The starting design is a 70-residue helical minibinder modelled against a TetR C-terminal domain-containing protein from Actinomycetota.

Target sequence: MTVDERHVFAALADELIPRAQGMPSASEAEVPTVWLDVALHARPDLIGPLREAIARAGTTAPRDSLEKLNSAHGQLFDALTTATAGAYLLNPDVRRLIGYPGQVPHPLTDDTAEYFDLLEKVVERGEIYRHASG

Starting binder sequence: QSLKELLEKAEKLAKKTKEAKEIFKKALEIYNAMSFKPSKEFIAKKFIKIFKLVNKGELSEEDFIKAVLS

The two are predicted to dock like this:
């Protein structure tokens, strides 16, 4: 994705997911940068439709672009919303705010300290439950 | 975080539980605060998928990624 494509996407994403009720906007949650790339690596088939949606949106006001995509280009709109909402929910801070911490996603750079702390605690609990689970 | 809190959190995530319903309730509160109606719909759809995952007791990162990107 080019810098210009990311700017157009960020405007669309922030219209889809604005800051509200203590939740970050798409841009505040690093969706147009970090988490979009994670999402597209998992779903590379979304890249083509997403770039087409971005190209059709151009510099048009984001609300108007989204309304036109939704009414006239439903497949492109679905790809855009899937990539945006998916990337948003991949952010561990977003997951924590909604009450579903799950496993902590690991960044591509190996930031292991917190992850190993969690694994050590899981191993300790496994030993405790191993004796109880007979 | 205490060991007790970690055990309680792990057990809640592993069950068909009140926590899945509370996640959905939290999603509805966020959903109702949003102004763009199609945003409400796709956010609600994603939270329903997370709710279903929690109800199945599936906690794998791979299954979570698949669910939120479907």
């Amino acid at each position: 994705m080019t810098v210009d494509e990311r700017h157009v996407f960020a405007a669309l994403a922030d219209e889809l997911i604005p800051r509200a009720q203590g939740m970050p906007s798409a841009s505040e949650a690093e969706v147009p940068t970090v988490w979009l790339d994670v999402a597209l690596h998992a779903r590379p088939d979304l890249i083509g439709p997403l770039r087409e949606a971005i190209a059709r949106a151009g510099t048009t006001a984001p609300r108007d672009s989204l309304e036109k995509l939704n009414s006239a280009h439903g497949q492109l709109f679905d790809a855009l919303t899937t990539a945006t909402a998916g990337a948003y929910l991949l952010n561990p801070d977003v997951r924590r705010l909604i009450g579903y911490p799950g496993q902590v996603p690991h960044p591509l750079t190996d930031d292991t300290a917190e992850y190993f702390d969690l694994l050590e605690k899981v191993v300790e609990r496994g030993e405790i439950y191993r004796h109880a689970s007979g | 975080q205490s060991l007790k809190e970690l055990l309680e959190k792990a057990e809640k995530l592993a069950k068909k539980t009140k926590e899945a319903k509370e996640i959905f309730k939290k999603a509805l509160e966020i959903y109702n605060a949003m102004s763009f109606k199609p945003s409400k719909e796709f956010i609600a759809k994603k939270f329903i998928k997370i709710f279903k995952l929690v109800n199945k007791g599936e906690l794998s990162e791979e299954d979570f990624i698949k669910a939120v990107l479907s």

The binder makes mostly nonpolar contacts. Its helix 3 lies across target L16, I17, F77, A85 and L89, while helix 4 covers target G86 and L90 and forms a salt bridge to R95. Helix 2 reaches target A20, M23 and I98, and helix 1 meets K121 and R125. All structures here are computed, and every effect on binding comes from calculation rather than experiment. Mutations always refer to the binder.

## Trial 1

The L6Y, K26A, L69E variant is predicted to bind worse than the starting design. Originally, L6 touches target K121, K26 touches I98, and L69, ending helix 4, rests against A39, R43 and G86. The variant cannot be placed reliably, but a carboxylate may suit that partly nonpolar niche poorly.

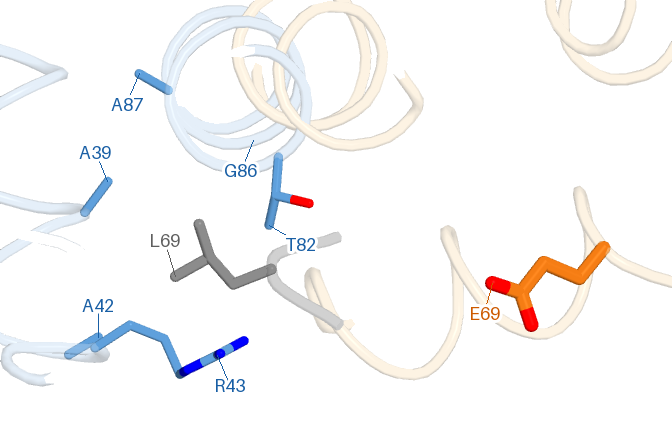
L69E overlaid on the earlier pose near target A39, R43 and G86, with the old side chain gray, the new one orange and target residues blue. Only one of the repeated predictions is pictured each time, with dashes for its possible hydrogen bonds; some don't hold up in repeat predictions, and the text doesn't count them.

## Trial 2

With L59I, V68I and L69F, the binder's predicted hold loosens. Loop residue L59 only grazes target Q103, whereas V68 in helix 4 nestles against G86, L89 and L90. No dependable complex emerges; larger side chains at 68 and 69 may crowd the target helix.

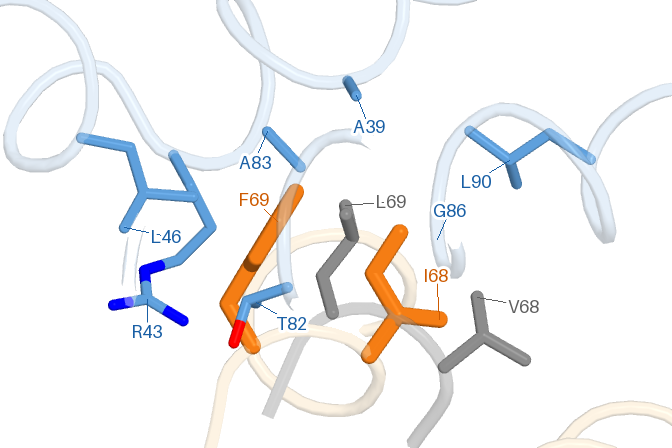
L69F and V68I on the earlier pose, beside target R43, G86 and L90.

## Trial 3

As a result of V54M, F64V and V68H, predicted affinity is lost. V54 in helix 3 touches target Y100, and F64 in helix 4 spans L89, L90, R95 and Y100. The new placement is uncertain, although valine presumably covers less of that patch, and histidine brings polarity to a nonpolar contact.

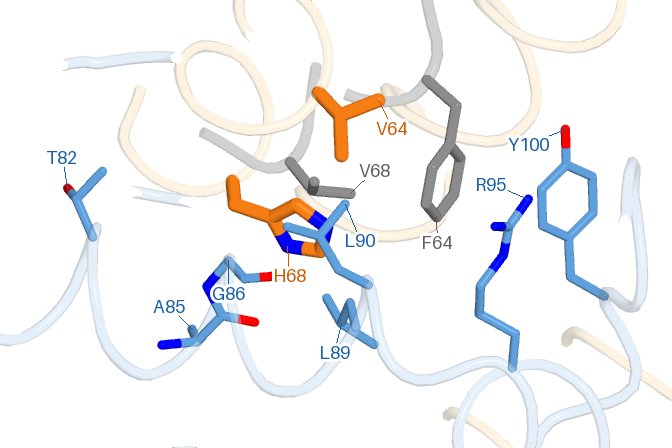
V68H and F64V on the earlier pose, with target G86, L89, L90 and Y100.

## Trial 4

With A33V, I65V and S70E, affinity is expected to decrease. A33 in helix 2 meets target A20, I65 in helix 4 meets L90, and terminal S70 skims R43 and T82. Shortening I65 could weaken nonpolar packing, but no trustworthy model is available to confirm this.

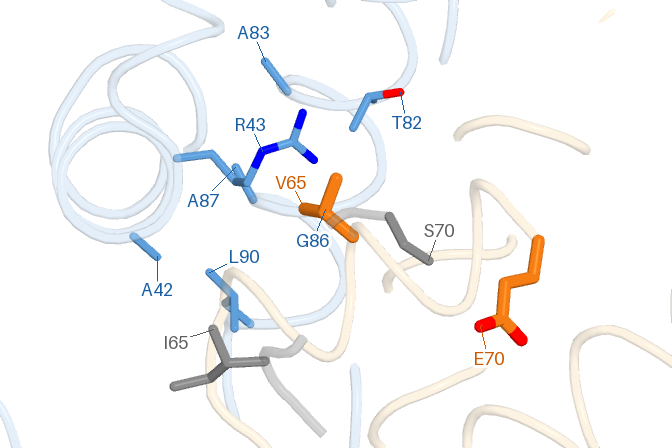
I65V and S70E on the earlier pose, near target R43, T82 and L90.

## Trial 5

Following I23N and F64V, the binder is predicted to bind more weakly. I23 in helix 2 only brushes target I98 and G99. The complex is again unresolved, and losing the broad ring at 64 is a plausible cause, though never tested alone.

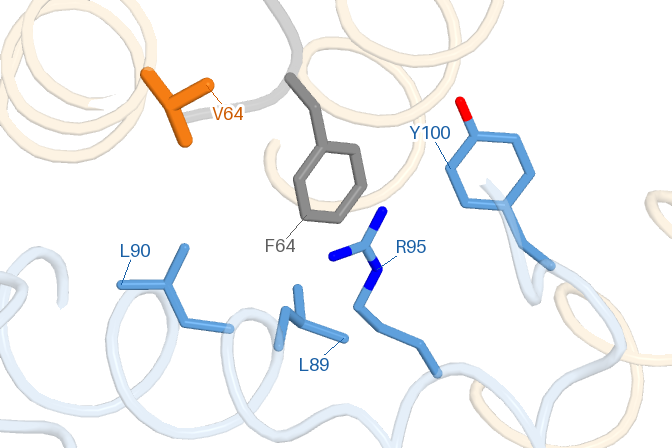
F64V on the earlier pose, facing target L89, L90, R95 and Y100.

## Trial 6

The F42W, V68H, L69F variant binds worse in the calculation. F42 in helix 3 lies on target T81 and A85. Each replacement adds bulk along the same target helix, which may explain why no convincing arrangement is found.

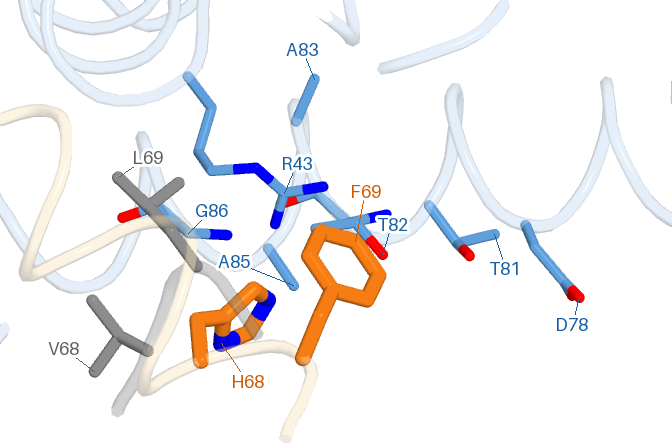
L69F and V68H on the earlier pose, alongside target T82, A85 and G86.

## Trial 7

With I23V, V68W and L69M, the modelled hold loosens. The new contacts cannot be assigned. The changes at 23 and 69 are conservative, so suspicion falls on tryptophan, which may not fit where valine approaches target G86.

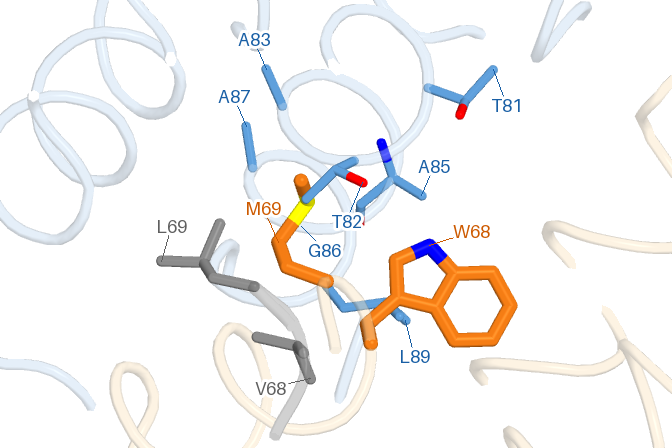
L69M and V68W on the earlier pose, near target A85, G86 and L89.

## Trial 8

K26Y and V68W together cost predicted affinity. Tyrosine replaces the flexible helix 2 lysine lying against target I98. The variant's position is undetermined, but the result again suggests limited room at 68.

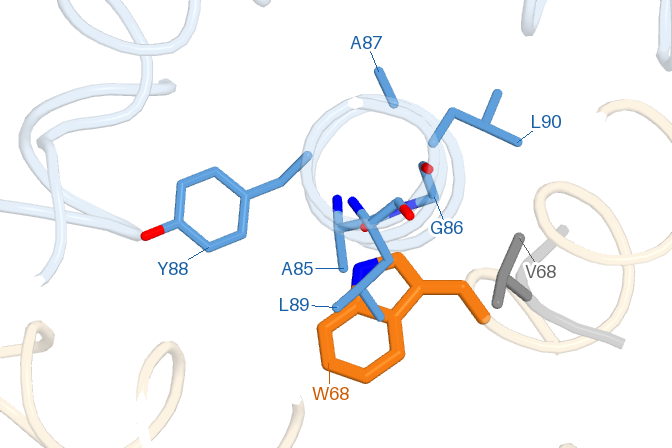
V68W on the earlier pose, against target G86, L89 and L90.

## Trial 9

After I30Y, F64D and S70N, computed affinity decreases. I30 in helix 2 originally contacts target M23. No reliable geometry results; aspartate at 64 could in principle pair with target R95, but probably cannot replace a ring against L89 and L90.

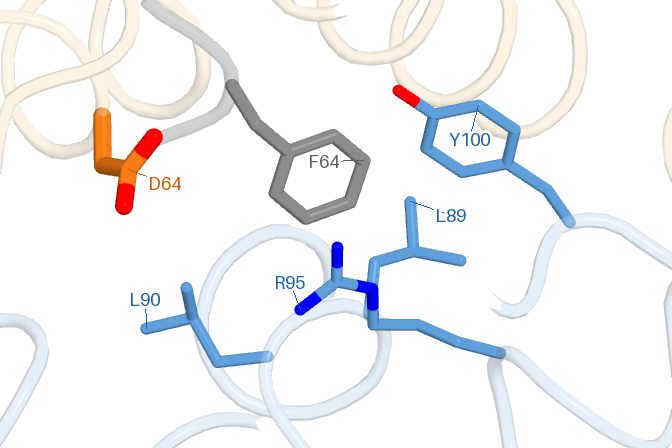
F64D on the earlier pose, with target L89, L90, R95 and Y100.

## Trial 10

Following L3W, F36W and L69V, weaker binding is predicted. L3 in helix 1 contacts target R125, and loop residue F36 sits among L16, R63 and L66. Tryptophan may overfill that site and valine underfill the one at 69, although the model is too uncertain to tell.

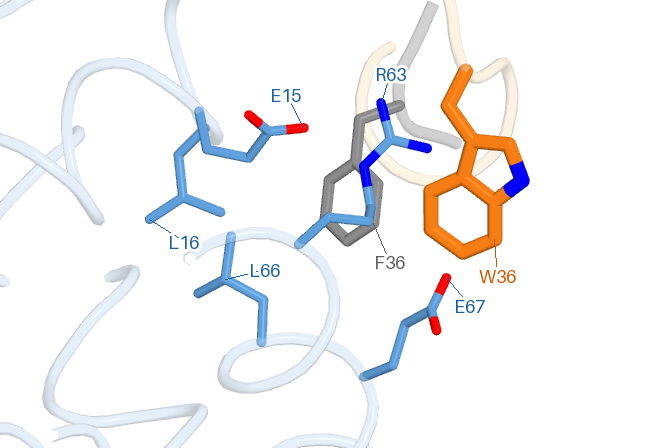
F36W on the earlier pose, among target L16, R63 and L66.

## Trial 11

The F42L, E61I variant is predicted to bind worse, so the starting design remains the running best. Leucine shortens the side chain over target T81 and A85, and isoleucine cannot form the salt bridge from E61, in helix 4, to target R95. Either could matter, and the binding mode is left unclear.

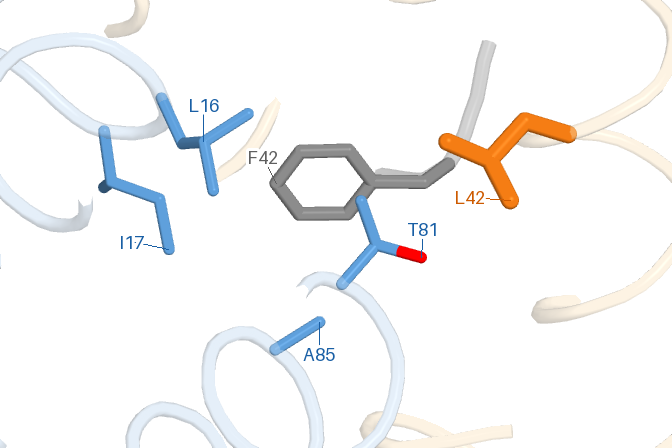
F42L on the earlier pose, near target L16, I17, T81 and A85.

## Trial 12

With S35D and L59Y, the predicted hold tightens greatly. Both loop positions previously made only marginal contact. Now D35 forms a salt bridge with target R63, and Y59 lies against target Y100, where leucine merely grazed Q103. The binder shifts: K26 gains target M23, while L6 leaves K121 and F47 leaves L89. Charge pairing and aromatic packing may both contribute, and both mutations enter the running best.

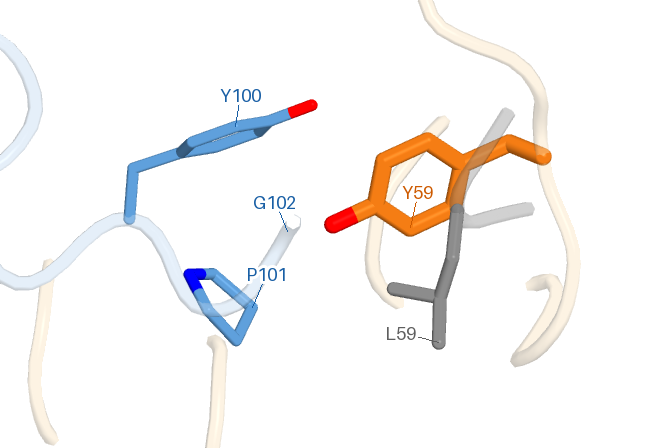
L59Y beside target Y100, P101 and G102, with the old binder laid onto the new pose.

## Trial 13

As a result of F64Y and I65T, much predicted affinity is lost. Y64 keeps target R95 and Y100 and adds a hydrogen bond to the L89 backbone. However, I65, which in the running best reaches target L90, L118, L119 and V122, retains only L90 as threonine. The binder moves, gaining contacts with target Y115 and F116 but losing helix 2 contacts with M23, G99 and Y100. A smaller, polar residue in the hydrophobic patch at 65 is the likelier liability.

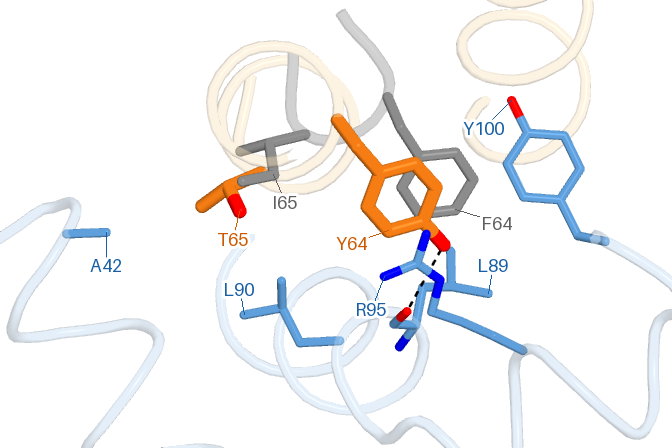
F64Y and I65T near target L89, L90, R95 and Y100, with the old binder laid onto the new pose.

## Trial 14

With E29R and E61F, affinity is expected to fall sharply. E29 in helix 2 scarcely reaches target Q21, but E61 pairs with R95 and touches P105 and L118. The variant finds no credible placement. As with isoleucine earlier, removing the salt bridge may be costly.

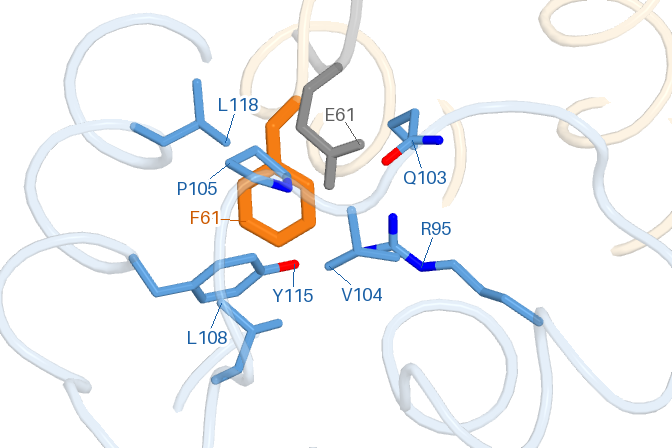
E61F on the earlier pose, near target R95, P105 and L118.

## Trial 15

Following M34F and I50D, predicted binding is far weaker. Loop residue M34 contacts target I17, and I50 in helix 3 contacts L89. The new interface is undefined; a charge against leucine is probably unfavorable, and phenylalanine may crowd the loop.

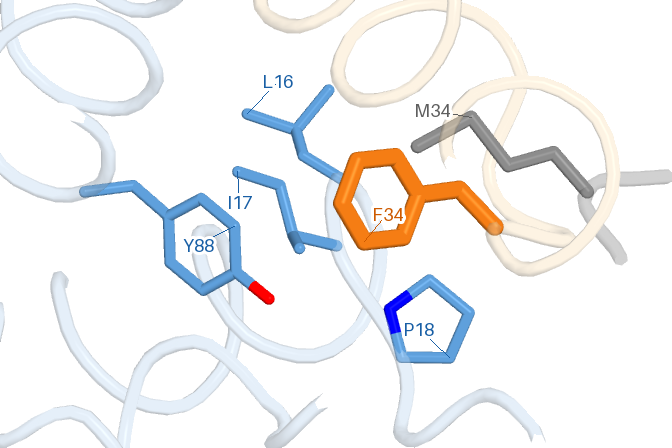
M34F on the earlier pose, beside target L16, I17 and P18.

## Trial 16

The E22K, M34A variant is predicted to bind better and becomes the running best. Position 22 in helix 2 remains at the fringe of target I98, while A34 gives up I17 and lightly touches L16 and P18. Binder E29 gains a hydrogen bond to the target G22 backbone, but S39 loses one to L16, I23 and F47 lose contact with target G99 and I98 respectively, and D35 approaches the like-charged target E15. These contacts do not clearly explain the gain.

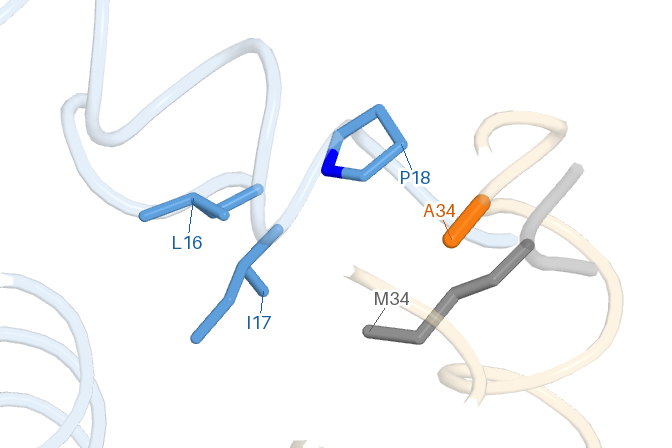
M34A next to target L16, I17 and P18.

## Trial 17

With F24Y, F42M and F64Y, the predicted hold tightens, and all are kept. Position 24 in helix 2 has no steady target contact either way. M42 preserves phenylalanine's contacts with target L16, I17, T81 and A85. Y64 extends from target R95 to L89 and Y100 and again hydrogen-bonds to the L89 backbone. Binder K26, F47 and L69 also gain target L97, I98 and I128, respectively. Y64 plausibly helps, which points further to I65T as the problem in trial 13, though neither is isolated.

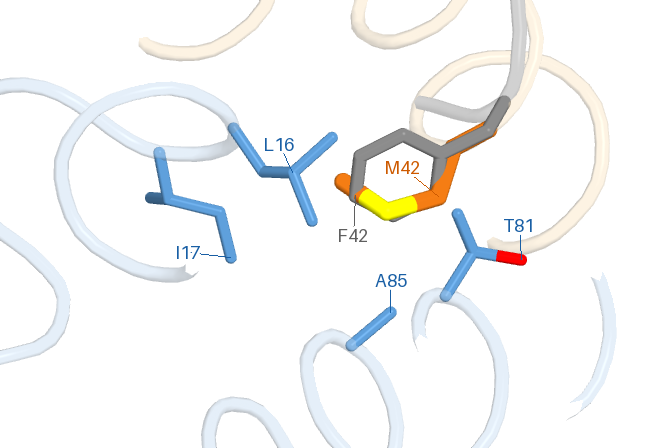
F42M among target L16, I17, T81 and A85.

## The final design and the target's preferences

The best design overall carries E22K, F24Y, M34A, S35D, F42M, L59Y and F64Y. Its interface is modelled with confidence, and its predicted binding far exceeds that of the start.

Final binder sequence: QSLKELLEKAEKLAKKTKEAKKIYKKALEIYNAADFKPSKEMIAKKFIKIFKLVNKGEYSEEDYIKAVLS

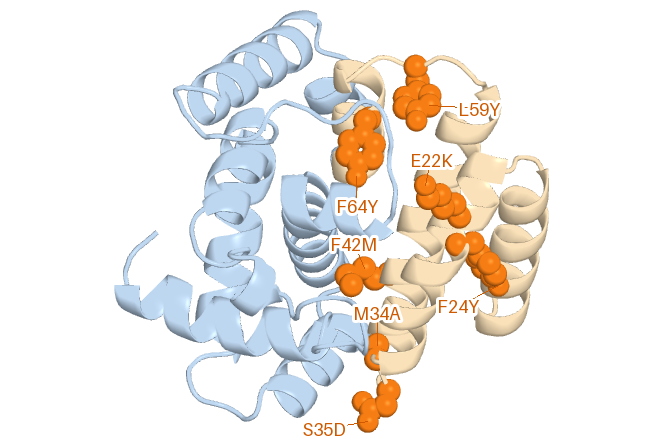
The final complex, with the target pale blue, the binder pale orange and side chains that differ from the start as orange spheres.

Since mutations always came in groups, individual preferences are inferred. The predictions favor a hydrophobic core over target L89 and L90, supplied by binder F47, I50, Y64, I65, V68 and L69. Position 64 suits an aromatic ring, with tyrosine adding a backbone hydrogen bond, while 65 suits a full-sized aliphatic side chain reaching target L118 and L119. Nearby, the models favor tyrosine at 59 against target Y100, phenylalanine at 36 against L66, methionine at 42 over T81 and A85, and a small residue at 34.

Around this core, they favor complementary charges: binder D35 with target R63, E61 with R95, and, in the final model, E62 with R125 and K66 with E127. They argue against enlarging 68, replacing L69, shrinking 64 or 65, removing the acid at 61, and placing charge at 50 or 64.